# Nanobody recognition of a Streptomyces glyoxalase

Target, a glyoxalase from Streptomyces: MHVSASTISLTVADVDASRDFFLTHLGYQVALADDGFCSLTREDAGVDIVLLRKGTEVLPAEQRDREAGGLIVALTVSRLAAEEARLRDAGAPITMPLREEPWGERLFQLTDPNGVVVQLVEWAVPDDGTDGNEGTVVRVITPSADDVTSSPNATMTRLAAPSLGSAELSTWTVTMEAGATGPEHSISREQVWTVTVGALEVTCDGRTEKVLAGQSLILPPALVRRIHAPERAEAHVAMRSDGVASVPGSEGTRELPWAR

Starting nanobody (numbered sequentially, not by an antibody scheme): QVQLVESGGGLVQPGGSLRLSCAASGFTDSAHSLGWYRQAPGKQRELVARFVTSDLTNYADSVKGRFTISGDNAKNTVYLQMNSLKPEDTAVYYCNALAMNLRGNFIREDYWGQGTQVTVSS

Co-folded model of the target and the binder:
């Protein structure tokens, strides 16, 4: 089975009251509305929420006048303690304060005006002084041999990445020997390349730009590029940590181990 | 069959204005809303504005205060007034319809127009 969309429909007494709660406190937007109906969406949520007044003929007859209950809308979020503080300061109806469960989740609950329970969740990480603090602690990273990846055309050394404790960004170095040419490819996220040694030539759409030591190159997402080192070169690269590579004419994507 | 017909794109200087329109047809027994998305070269398609009702409109942060979406329910048409245009607004603009059949299923369906080019350059 392949699932391409998911929706939960909630029968509520006051559609506008739940709509306003989800818009004001949870960052939802209204996609559709009609009398007694509201469809809510959030770009980063995997499930749309539909709010309906009682009486929909789509439900079995015995359920049509029952308000939604015995359910929890759960959202996994980052920086859970900051979200609880923000929502508490905004006067949001927090009905279970922030706590950690025995199975390792941190969570708190809101309840909307119709009794719909919303739970905000963040996974608790072990407190062993390592990379479990999603960017809230200053970290100094020292590269090791385990951070080096070699290909025929380049050597990459991971400098910072989620596996080393970053929250959003990945950085690495690239070393290319004289005459090395990488494959034609694209990356799903913007990359910034700063040349520190030698020079690189970057070809896009048949045009080649030369980037000298001390200069930086901005590569937009999805731009097909090829990189060549006419002499031995070194560069620092920065990208959002979820960037993936694609090869023109090939299906699928490739993860970048040095960015993870 | 749902059809979305866009018009109003073109070339304009920075600081200029354009008005896009989208006429929709073919919805039966469904709730729907109309909006505009845009896609610049090398970027993902992004929401620009959505007209849900006269009292309920959504805008991307990058266009708030410059763009105004409005609708004409009698003609099933939506308009995007784009003022103070910037080079960053250069993109293909797509009319989008979201629809849901309240008697059948509660899955939101997307419908797309062919797109109209907006180019902001001197």
């Amino acid at each position: 089975m392949h699932v391409s969309a998911s929706t939960i429909s909630l029968t509520v007494a006051d559609v506008d009251a739940s709509r306003d709660f989800f818009l004001t406190h949870l960052g939802y937007q209204v996609a559709l509305a009609d009398d007694g109906f509201c469809s809510l969406t959030r770009e980063d949520a995997g499930v749309d929420i539909v709010l309906l007044r009682k009486g929909t003929e789509v439900l079995p007859a015995e359920q049509r006048d029952r308000e939604a209950g015995g359910l929890i809308v759960a959202l996994t979020v980052s920086r859970l303690a900051a979200e609880e503080a923000r929502l508490r300061d905004a006067g949001a109806p927090i009905t279970m304060p922030l706590r950690e469960e025995p199975w390792g989740e941190r969570l708190f609950q809101l309840t909307d005006p119709n009794g719909v329970v919303v739970q905000l969740v963040e996974w608790a990480v072990p407190d062993d002084g390592t990379d479990g603090n999603e960017g809230t602690v200053v970290r100094v990273i020292t590269p090791s041999a385990d951070d080096v990846t070699s290909s025929p055309n380049a050597t990459m050394t991971r400098l910072a990445a989620p596996s080393l404790g970053s929250a959003e960004l990945s950085t690495w170095t690239v070393t290319m020997e004289a005459g090395a040419t990488g494959p034609e490819h694209s990356i799903s996220r913007e990359q910034v390349w700063t040349v520190t040694v030698g020079a690189l030539e970057v070809t896009c759409d048949g045009r080649t730009e030369k980037v000298l030591a001390g200069q930086s190159l901005i590569l937009p997402p999805a731009l097909v590029r090829r990189i060549h080192a006419p002499e031995r070169a070194e560069a620092h690269v920065a990208m959002r940590s979820d960037g993936v590579a694609s090869v023109p004419g090939s299906e699928g994507t490739r993860e970048l181990p040095w960015a993870r | 069959q749902v059809q979305l017909v866009e018009s109003g794109g073109g070339l304009v200087q920075p600081g200029g204005s354009l008005r896009l329109s989208c006429a929709a047809s073919g919805f039966t027994d469904s709730a729907h809303s109309l909006g505009w998305y845009r896609q610049a070269p090398g970027k993902q398609r992004e929401l620009v504005a959505r007209f849900v009702t006269s009292d309920l409109t959504n805008y991307a942060d990058s266009v708030k205060g410059r763009f105004t979406i409005s609708g004409d329910n009698a003609k099933n048409t939506v308009y995007l007034q784009m003022n103070s245009l910037k080079p960053e607004d250069t993109a293909v603009y797509y009319c989008n319809a979201l629809a849901m059949n309240l008697r059948g299923n509660f899955i939101r369906e997307d419908y797309w127009g062919q797109g109209t080019q907006v180019t902001v350059s001197s």

All structures and binding effects described here were predicted by computation, not measured in a laboratory.

1. With isoleucine in place of Leu56 and leucine in place of Phe106, the binder ended up with better predicted binding. In CDR2, Ile56 rested against target Val30, as leucine had. In CDR3, Leu106 kept the backbone hydrogen bond to target Thr7 and the contact with target Val58, but gave up the phenyl ring's contacts with target Val50 and Leu52. The contacts did not explain the gain, and neither mutation was tested alone. This candidate became the template, the design on which further mutations were made.

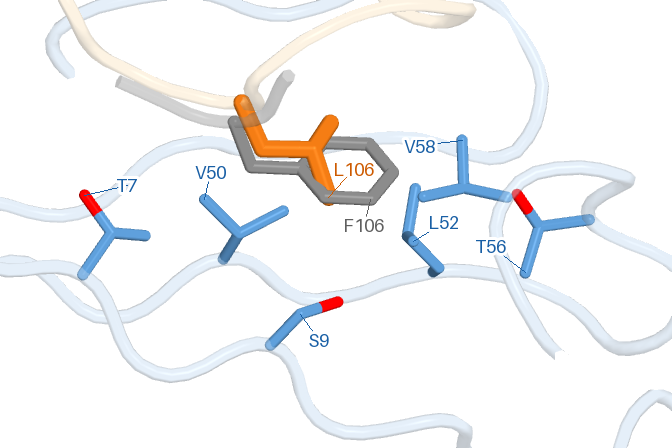
Leucine in place of Phe106 near target Thr7, Val50, Leu52 and Val58, with the old side chain gray, the new one orange and target residues blue. Each close-up shows one of several predicted models, with close polar atoms joined by dashes; some don't hold up in repeat predictions, and the text doesn't count them.

2. Against the target, the candidate with valine in place of Leu106 was predicted to perform worse than the template. Leucine had reached target Val58 and bonded through its backbone to target Thr7, whereas valine only grazed these residues and target Ser9. Shorter and branched next to the backbone, valine probably could not reach the hydrophobic surface while keeping the main chain in position. Leu106 was retained.

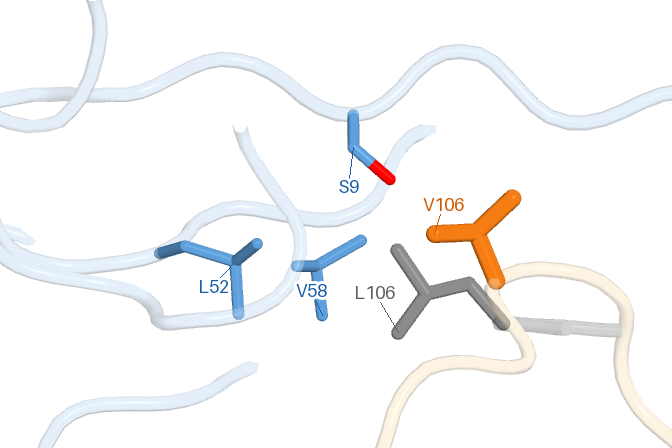
Valine in place of Leu106, with target Ser9, Leu52 and Val58.

3. Carrying arginine in place of Leu98 and tyrosine in place of Ile107, both in CDR3, the binder was expected to attach less firmly. Arg98 traded leucine's nonpolar contacts with target Ala31 and Leu32 for a hydrogen bond to target Thr41. Tyr107 found no stable partner, where isoleucine had leaned on target Ala5. Binder Met100 also lost target Leu32, and the bond from Leu106 to target Thr7 disappeared. One new polar contact apparently could not offset these losses, and the template stood.

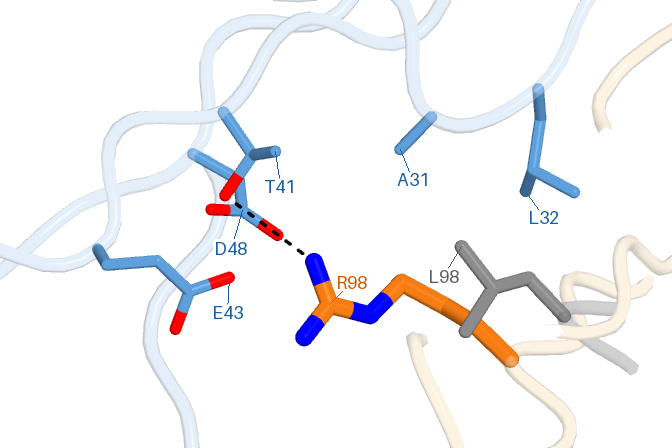
Arginine in place of Leu98, with target Ala31, Leu32, Thr41 and Asp48.

4. With methionine in place of Thr53 and lysine in place of Leu102, modelled binding ended up far worse. Thr53, in CDR2, had only brushed target Ala33, while Leu102, in CDR3, had lain against target Phe37. The candidate could not be placed reliably on the target, so no new contacts could be read. Added bulk at 53 or a charge beside the aromatic ring might have been responsible. Neither mutation was kept.

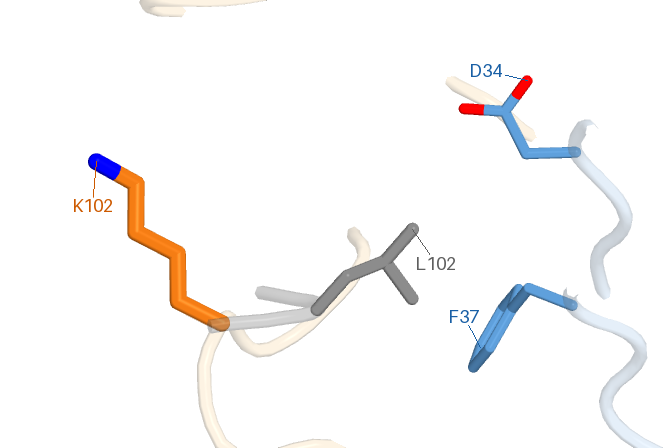
Lysine in place of Leu102, with target Asp34 and Phe37.

5. The candidate with isoleucine in place of Asn58 and methionine in place of Leu102 performed on par with the template in the predictions. In CDR2, Asn58 had hydrogen-bonded to the backbone of target Val30; isoleucine, with no polar side-chain group, merely skimmed target Gln29 and Val30. Flexible Met102 kept target Phe37 and also reached target Asp34, while binder Thr53 settled against target Ala33. Losses and gains may have cancelled, and the template was unchanged.

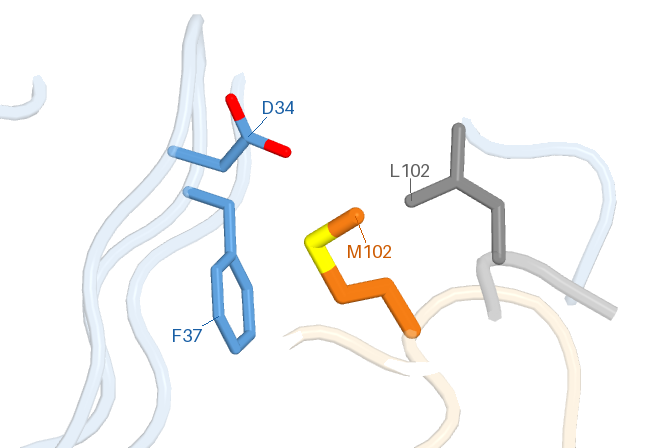
Methionine in place of Leu102, with target Asp34 and Phe37.

6. Carrying aspartate in place of Asn58 and leucine in place of Arg108, the binder was predicted to attach far less firmly. No trustworthy arrangement of the complex emerged. In the template, Asn58 had bonded to the backbone of target Val30, and Arg108, in CDR3, had formed a salt bridge with target Asp48. Aspartate lacks asparagine's hydrogen-bond donor and leucine cannot pair with a carboxylate, so two polar anchors were probably removed together. The candidate was set aside.

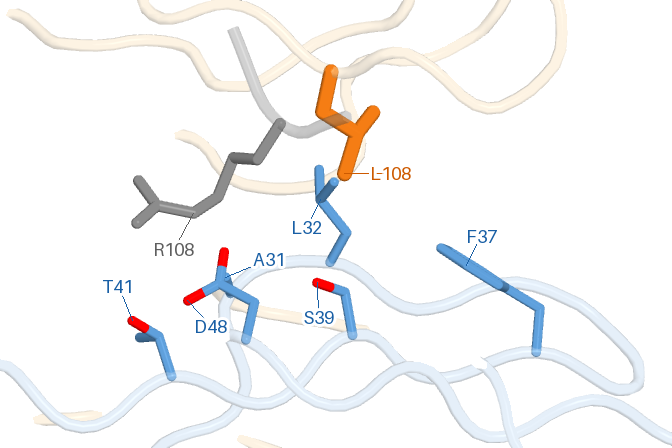
Leucine in place of Arg108, laid onto the template's pose, with target Ser39, Thr41 and Asp48.

7. With lysine in place of binder Ala31 and serine in place of Leu98, computed binding ended up about as good as before. The alanine, in CDR1, had scarcely met target Leu32 and Phe37; the longer lysine lay against target Asp34 and formed a salt bridge with it. Small, polar Ser98 largely gave up leucine's hold on target Ala31 and Leu32. The new charge pair may have compensated for the lost packing, but neither mutation was carried forward.

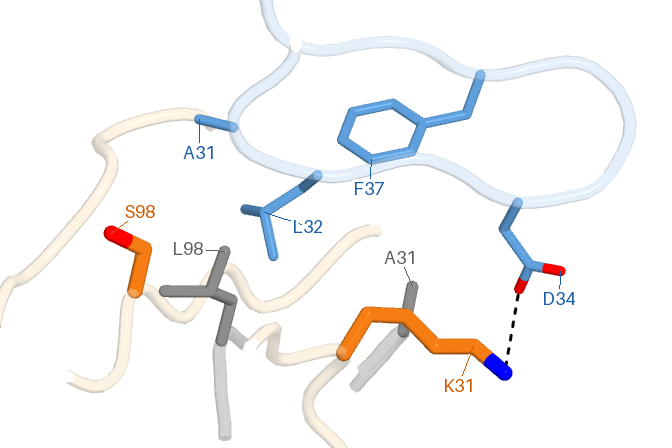
Lysine in place of binder Ala31 and serine in place of Leu98, with target Ala31, Leu32, Asp34 and Phe37.

8. Against the target, the candidate with aspartate in place of Ser33 and phenylalanine in place of Arg103 was predicted to perform far worse than the template. Its position on the target was too uncertain for contacts to be assigned. Ser33, in CDR1, had hydrogen-bonded to the backbone of target Ala31, whereas Arg103, in CDR3, had hardly reached target Val58. A carboxylate close to the target's backbone was the likelier difficulty, although the mutations were not separated. The template remained.

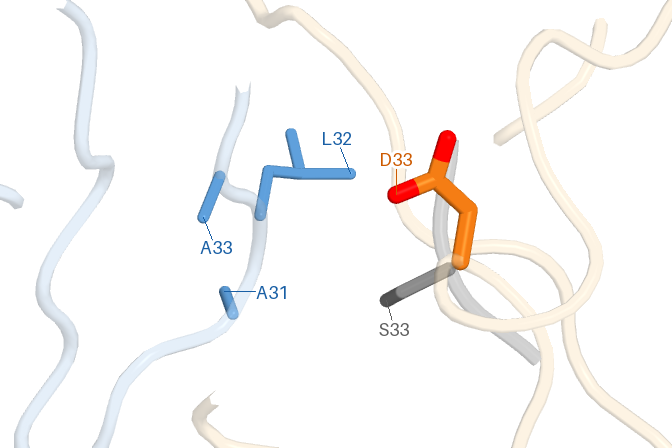
Aspartate in place of Ser33, laid onto the template's pose, with target Ala31, Leu32 and Ala33.

9. Carrying only tyrosine in place of Ile107, the binder was expected to attach less firmly. As in the third candidate, the contact with target Ala5 vanished, tyrosine made no lasting contact of its own, and neighboring Leu106 lost its backbone bond to target Thr7. The large ring seemed to unsettle this stretch of CDR3, which could account for at least part of that earlier decline. Ile107 stayed.

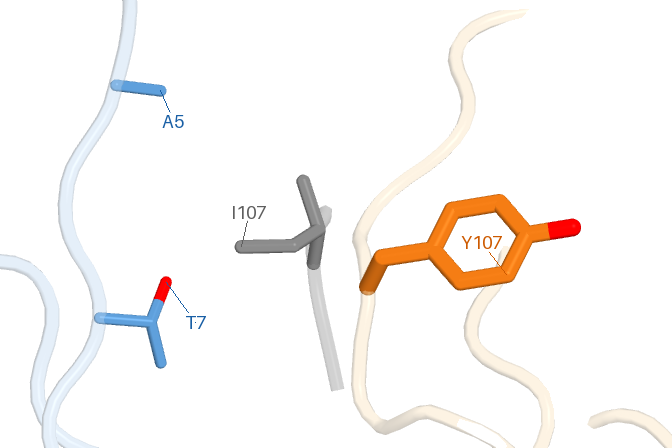
Tyrosine in place of Ile107, with target Ala5 and Thr7.

10. With threonine in place of Ala99, the binder ended up with about the same predicted binding. Both side chains at this CDR3 position made only glancing contact with target Leu32. The added hydroxyl and methyl groups apparently found nothing to engage or obstruct, and the template kept alanine.

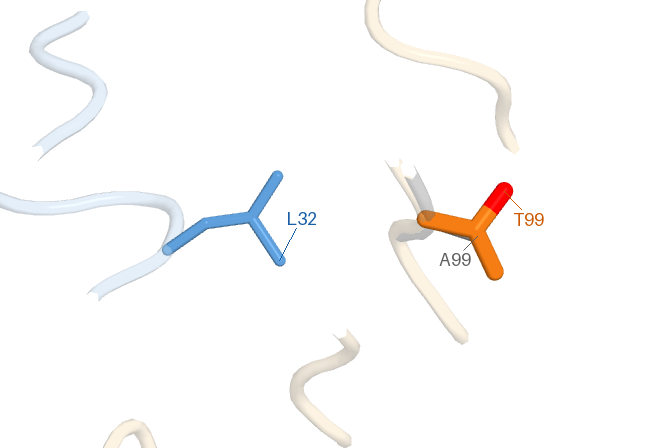
Threonine in place of Ala99, with the old binder laid onto the new pose beside target Leu32.

11. The candidate with tyrosine in place of Leu98 performed better than the template in the modelling. Tyrosine preserved leucine's contacts with target Ala31 and Leu32, extended over target Ser39 and Thr41, and hydrogen-bonded to target Ser39 and Asp48. A ring tipped with a hydroxyl seemed well matched to a site that was nonpolar at one end and polar at the other. Elsewhere, binder Tyr37 gained a hydrogen bond to target Glu43 and binder Arg50 met target Ala31, although Met100 lost target Leu32 and Leu106 lost its bond to target Thr7. This became the template.

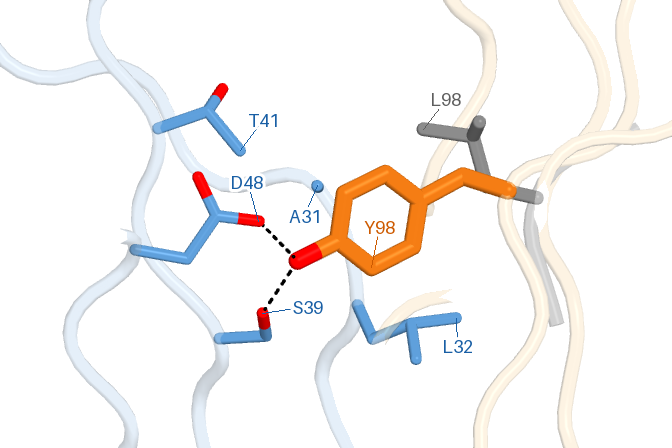
Tyrosine in place of Leu98, with target Ala31, Leu32, Ser39, Thr41 and Asp48.

12. Carrying phenylalanine in place of Tyr98 and arginine in place of Leu102, the binder was predicted to attach less firmly. Phe98 covered the same target residues as tyrosine but, lacking the hydroxyl, bonded to neither Ser39 nor Asp48. Arg102 stayed against target Phe37 and turned leucine's contact with target Asp34 into a salt bridge. Binder Tyr37 lost its bond to target Glu43. The result suggested that the hydroxyl mattered, though a cost from arginine could not be excluded. The template was retained.

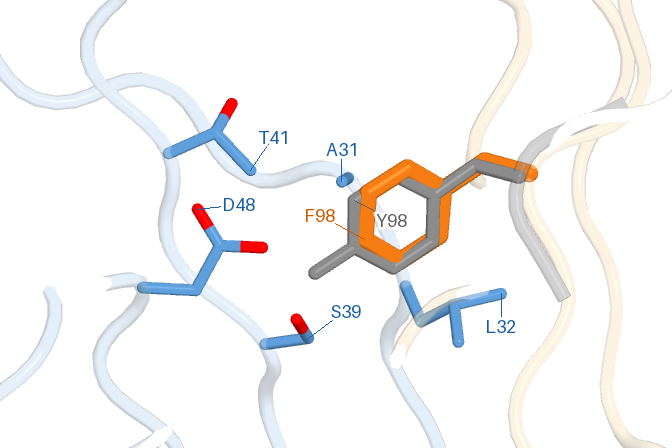
Phenylalanine in place of Tyr98, with target Ala31, Leu32, Ser39, Thr41 and Asp48.

13. With aspartate in place of Ser33 and lysine in place of Arg50, computed binding ended up far worse. No dependable binding geometry was found. Both original residues had engaged target Ala31, Ser33 by a hydrogen bond to its backbone and Arg50, in CDR2, by packing. Because the lysine conserved the charge, and Asp33 had now accompanied two severe declines, suspicion fell mainly on the aspartate. Both mutations were dropped.

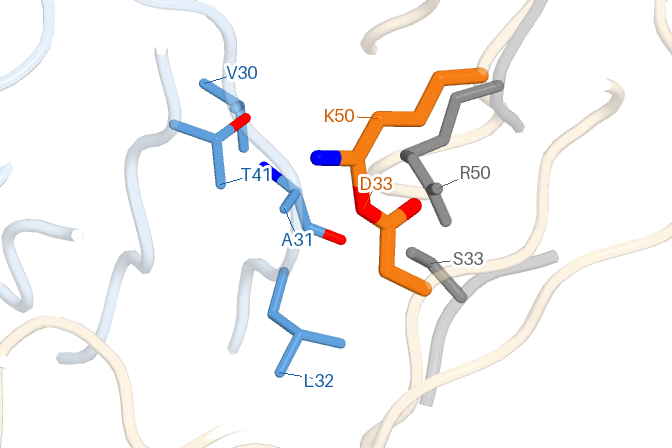
Aspartate in place of Ser33 and lysine in place of Arg50, laid onto the template's pose, with target Val30, Ala31 and Leu32.

14. Against the target, the candidate with tyrosine in place of Asn58 was predicted to perform on par with the template. Tyr58 kept the contact with target Gln29 and the hydrogen bond to the backbone of target Val30, and added packing against that valine. Around it, binder Ile56 lost target Val30, binder Val52 lost target Leu32, and binder Arg50 exchanged target Ala31 for a salt bridge with target Glu43. Binder Ala31 reached target Leu32, and Arg108 bonded to target Thr41. The ring seemed to redistribute contacts without net benefit, and Asn58 stayed.

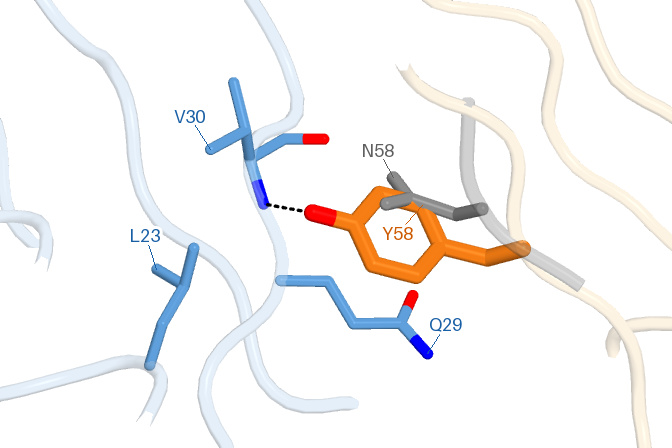
Tyrosine in place of Asn58, with target Leu23, Gln29 and Val30.

15. Carrying isoleucine in place of Gly104 and histidine in place of Arg108, the binder was expected to attach less firmly. Ile104, in CDR3, made no more than glycine's marginal contact with target Val58. Histidine, shorter than arginine and mostly uncharged, reduced the salt bridge with target Asp48 to a hydrogen bond. Binder Val52 gained target Ala33, while binder Tyr37 lost target Glu43. The lost charge pair was a plausible cause, as was the loss of glycine's flexibility. The template stood.

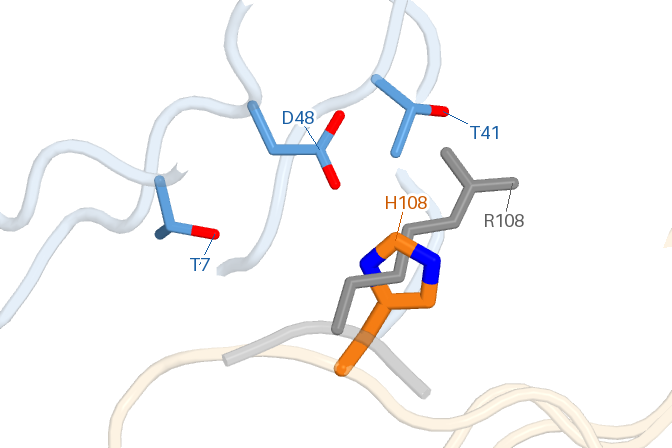
Histidine in place of Arg108, with target Thr7, Thr41 and Asp48.

16. With tyrosine in place of Leu102 and serine in place of Asn105, the binder ended up with better predicted binding. Tyr102 kept leucine's contacts with target Asp34 and Phe37, reached target Leu52, and added a hydrogen bond to Asp34. Neither residue at CDR3 position 105 engaged the target consistently. Leu106 recovered its backbone bond to target Thr7 but left target Val58, and binder Tyr37 lost its bond to target Glu43. The contacts pointed to tyrosine, although serine might have helped shape the loop. Both mutations entered the template.

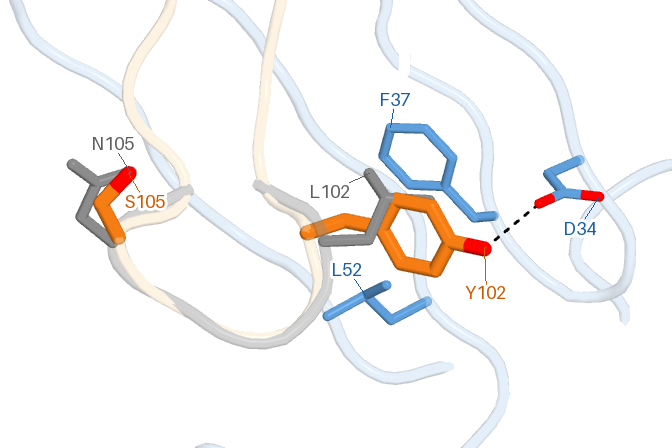
Tyrosine in place of Leu102 and serine in place of Asn105, with the old binder laid onto the new pose near target Asp34, Phe37 and Leu52.

17. The candidate with aspartate in place of Asn58 and arginine in place of Tyr98 performed worse than the template in the predictions. Asp58 lost the bond to the backbone of target Val30 and only grazed target Gln29. Arg98 still lay against target Ala31 and Leu32 but reproduced none of tyrosine's interactions with target Ser39, Thr41 and Asp48. New contacts from binder Ala31 to target Phe37 and from Arg108 to target Thr41 apparently fell short of compensating. Neither mutation was adopted.

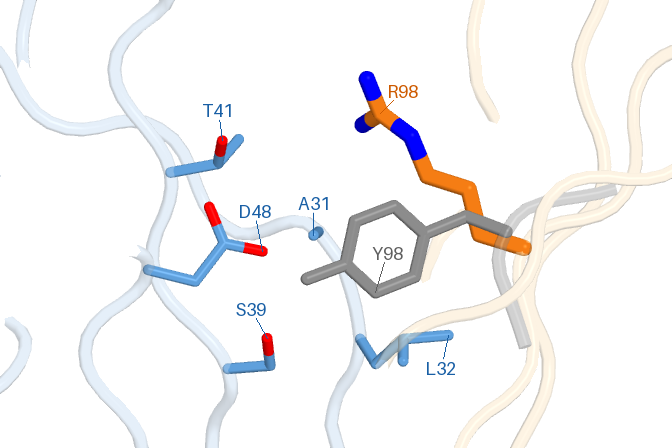
Arginine in place of Tyr98, with target Ala31, Leu32, Ser39, Thr41 and Asp48.

The sixteenth candidate was the best overall, with a confidently modelled interface and far better predicted binding than the starting nanobody. It carried Ile56, Tyr98, Tyr102, Ser105 and Leu106.

Final sequence: QVQLVESGGGLVQPGGSLRLSCAASGFTDSAHSLGWYRQAPGKQRELVARFVTSDITNYADSVKGRFTISGDNAKNTVYLQMNSLKPEDTAVYYCNAYAMNYRGSLIREDYWGQGTQVTVSS

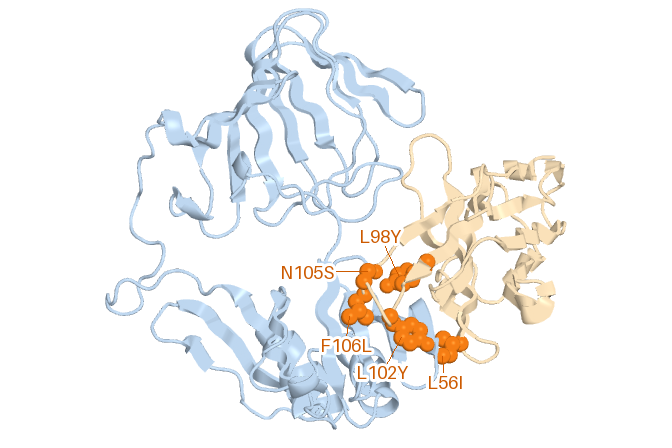
The whole final complex, with the target pale blue, the binder pale orange and side chains that differ from the start shown as orange spheres.

For this target, the predictions favored side chains that combined nonpolar packing with a well-placed polar group. Tyrosine at binder position 98 gave the clearest case, spanning target Ala31 and Leu32 while bonding to Ser39 and Asp48. Tyrosine at 102 similarly joined target Phe37 and Leu52 to Asp34. Arginine at 108 supplied a positive charge for target Asp48.

Along the target strand from Gln29 to Leu32, the favored design used a small hydroxyl at binder position 33 and a hydrogen-bond donor at 58, asparagine or equally tyrosine, to engage the backbone. Aliphatic binder residues Val52 and Ile56 covered the same strand. In CDR3, Met100 lay against target Phe37 and Val50, and Leu106 met target Leu52 while bonding through its backbone to Thr7.

The predictions argued directly against valine at binder position 106 and tyrosine at 107. They also disfavored candidates with aspartate at 33 or 58, arginine or phenylalanine at 98, lysine or arginine at 102, or leucine or histidine at 108, although each of these mutations was seen only alongside another.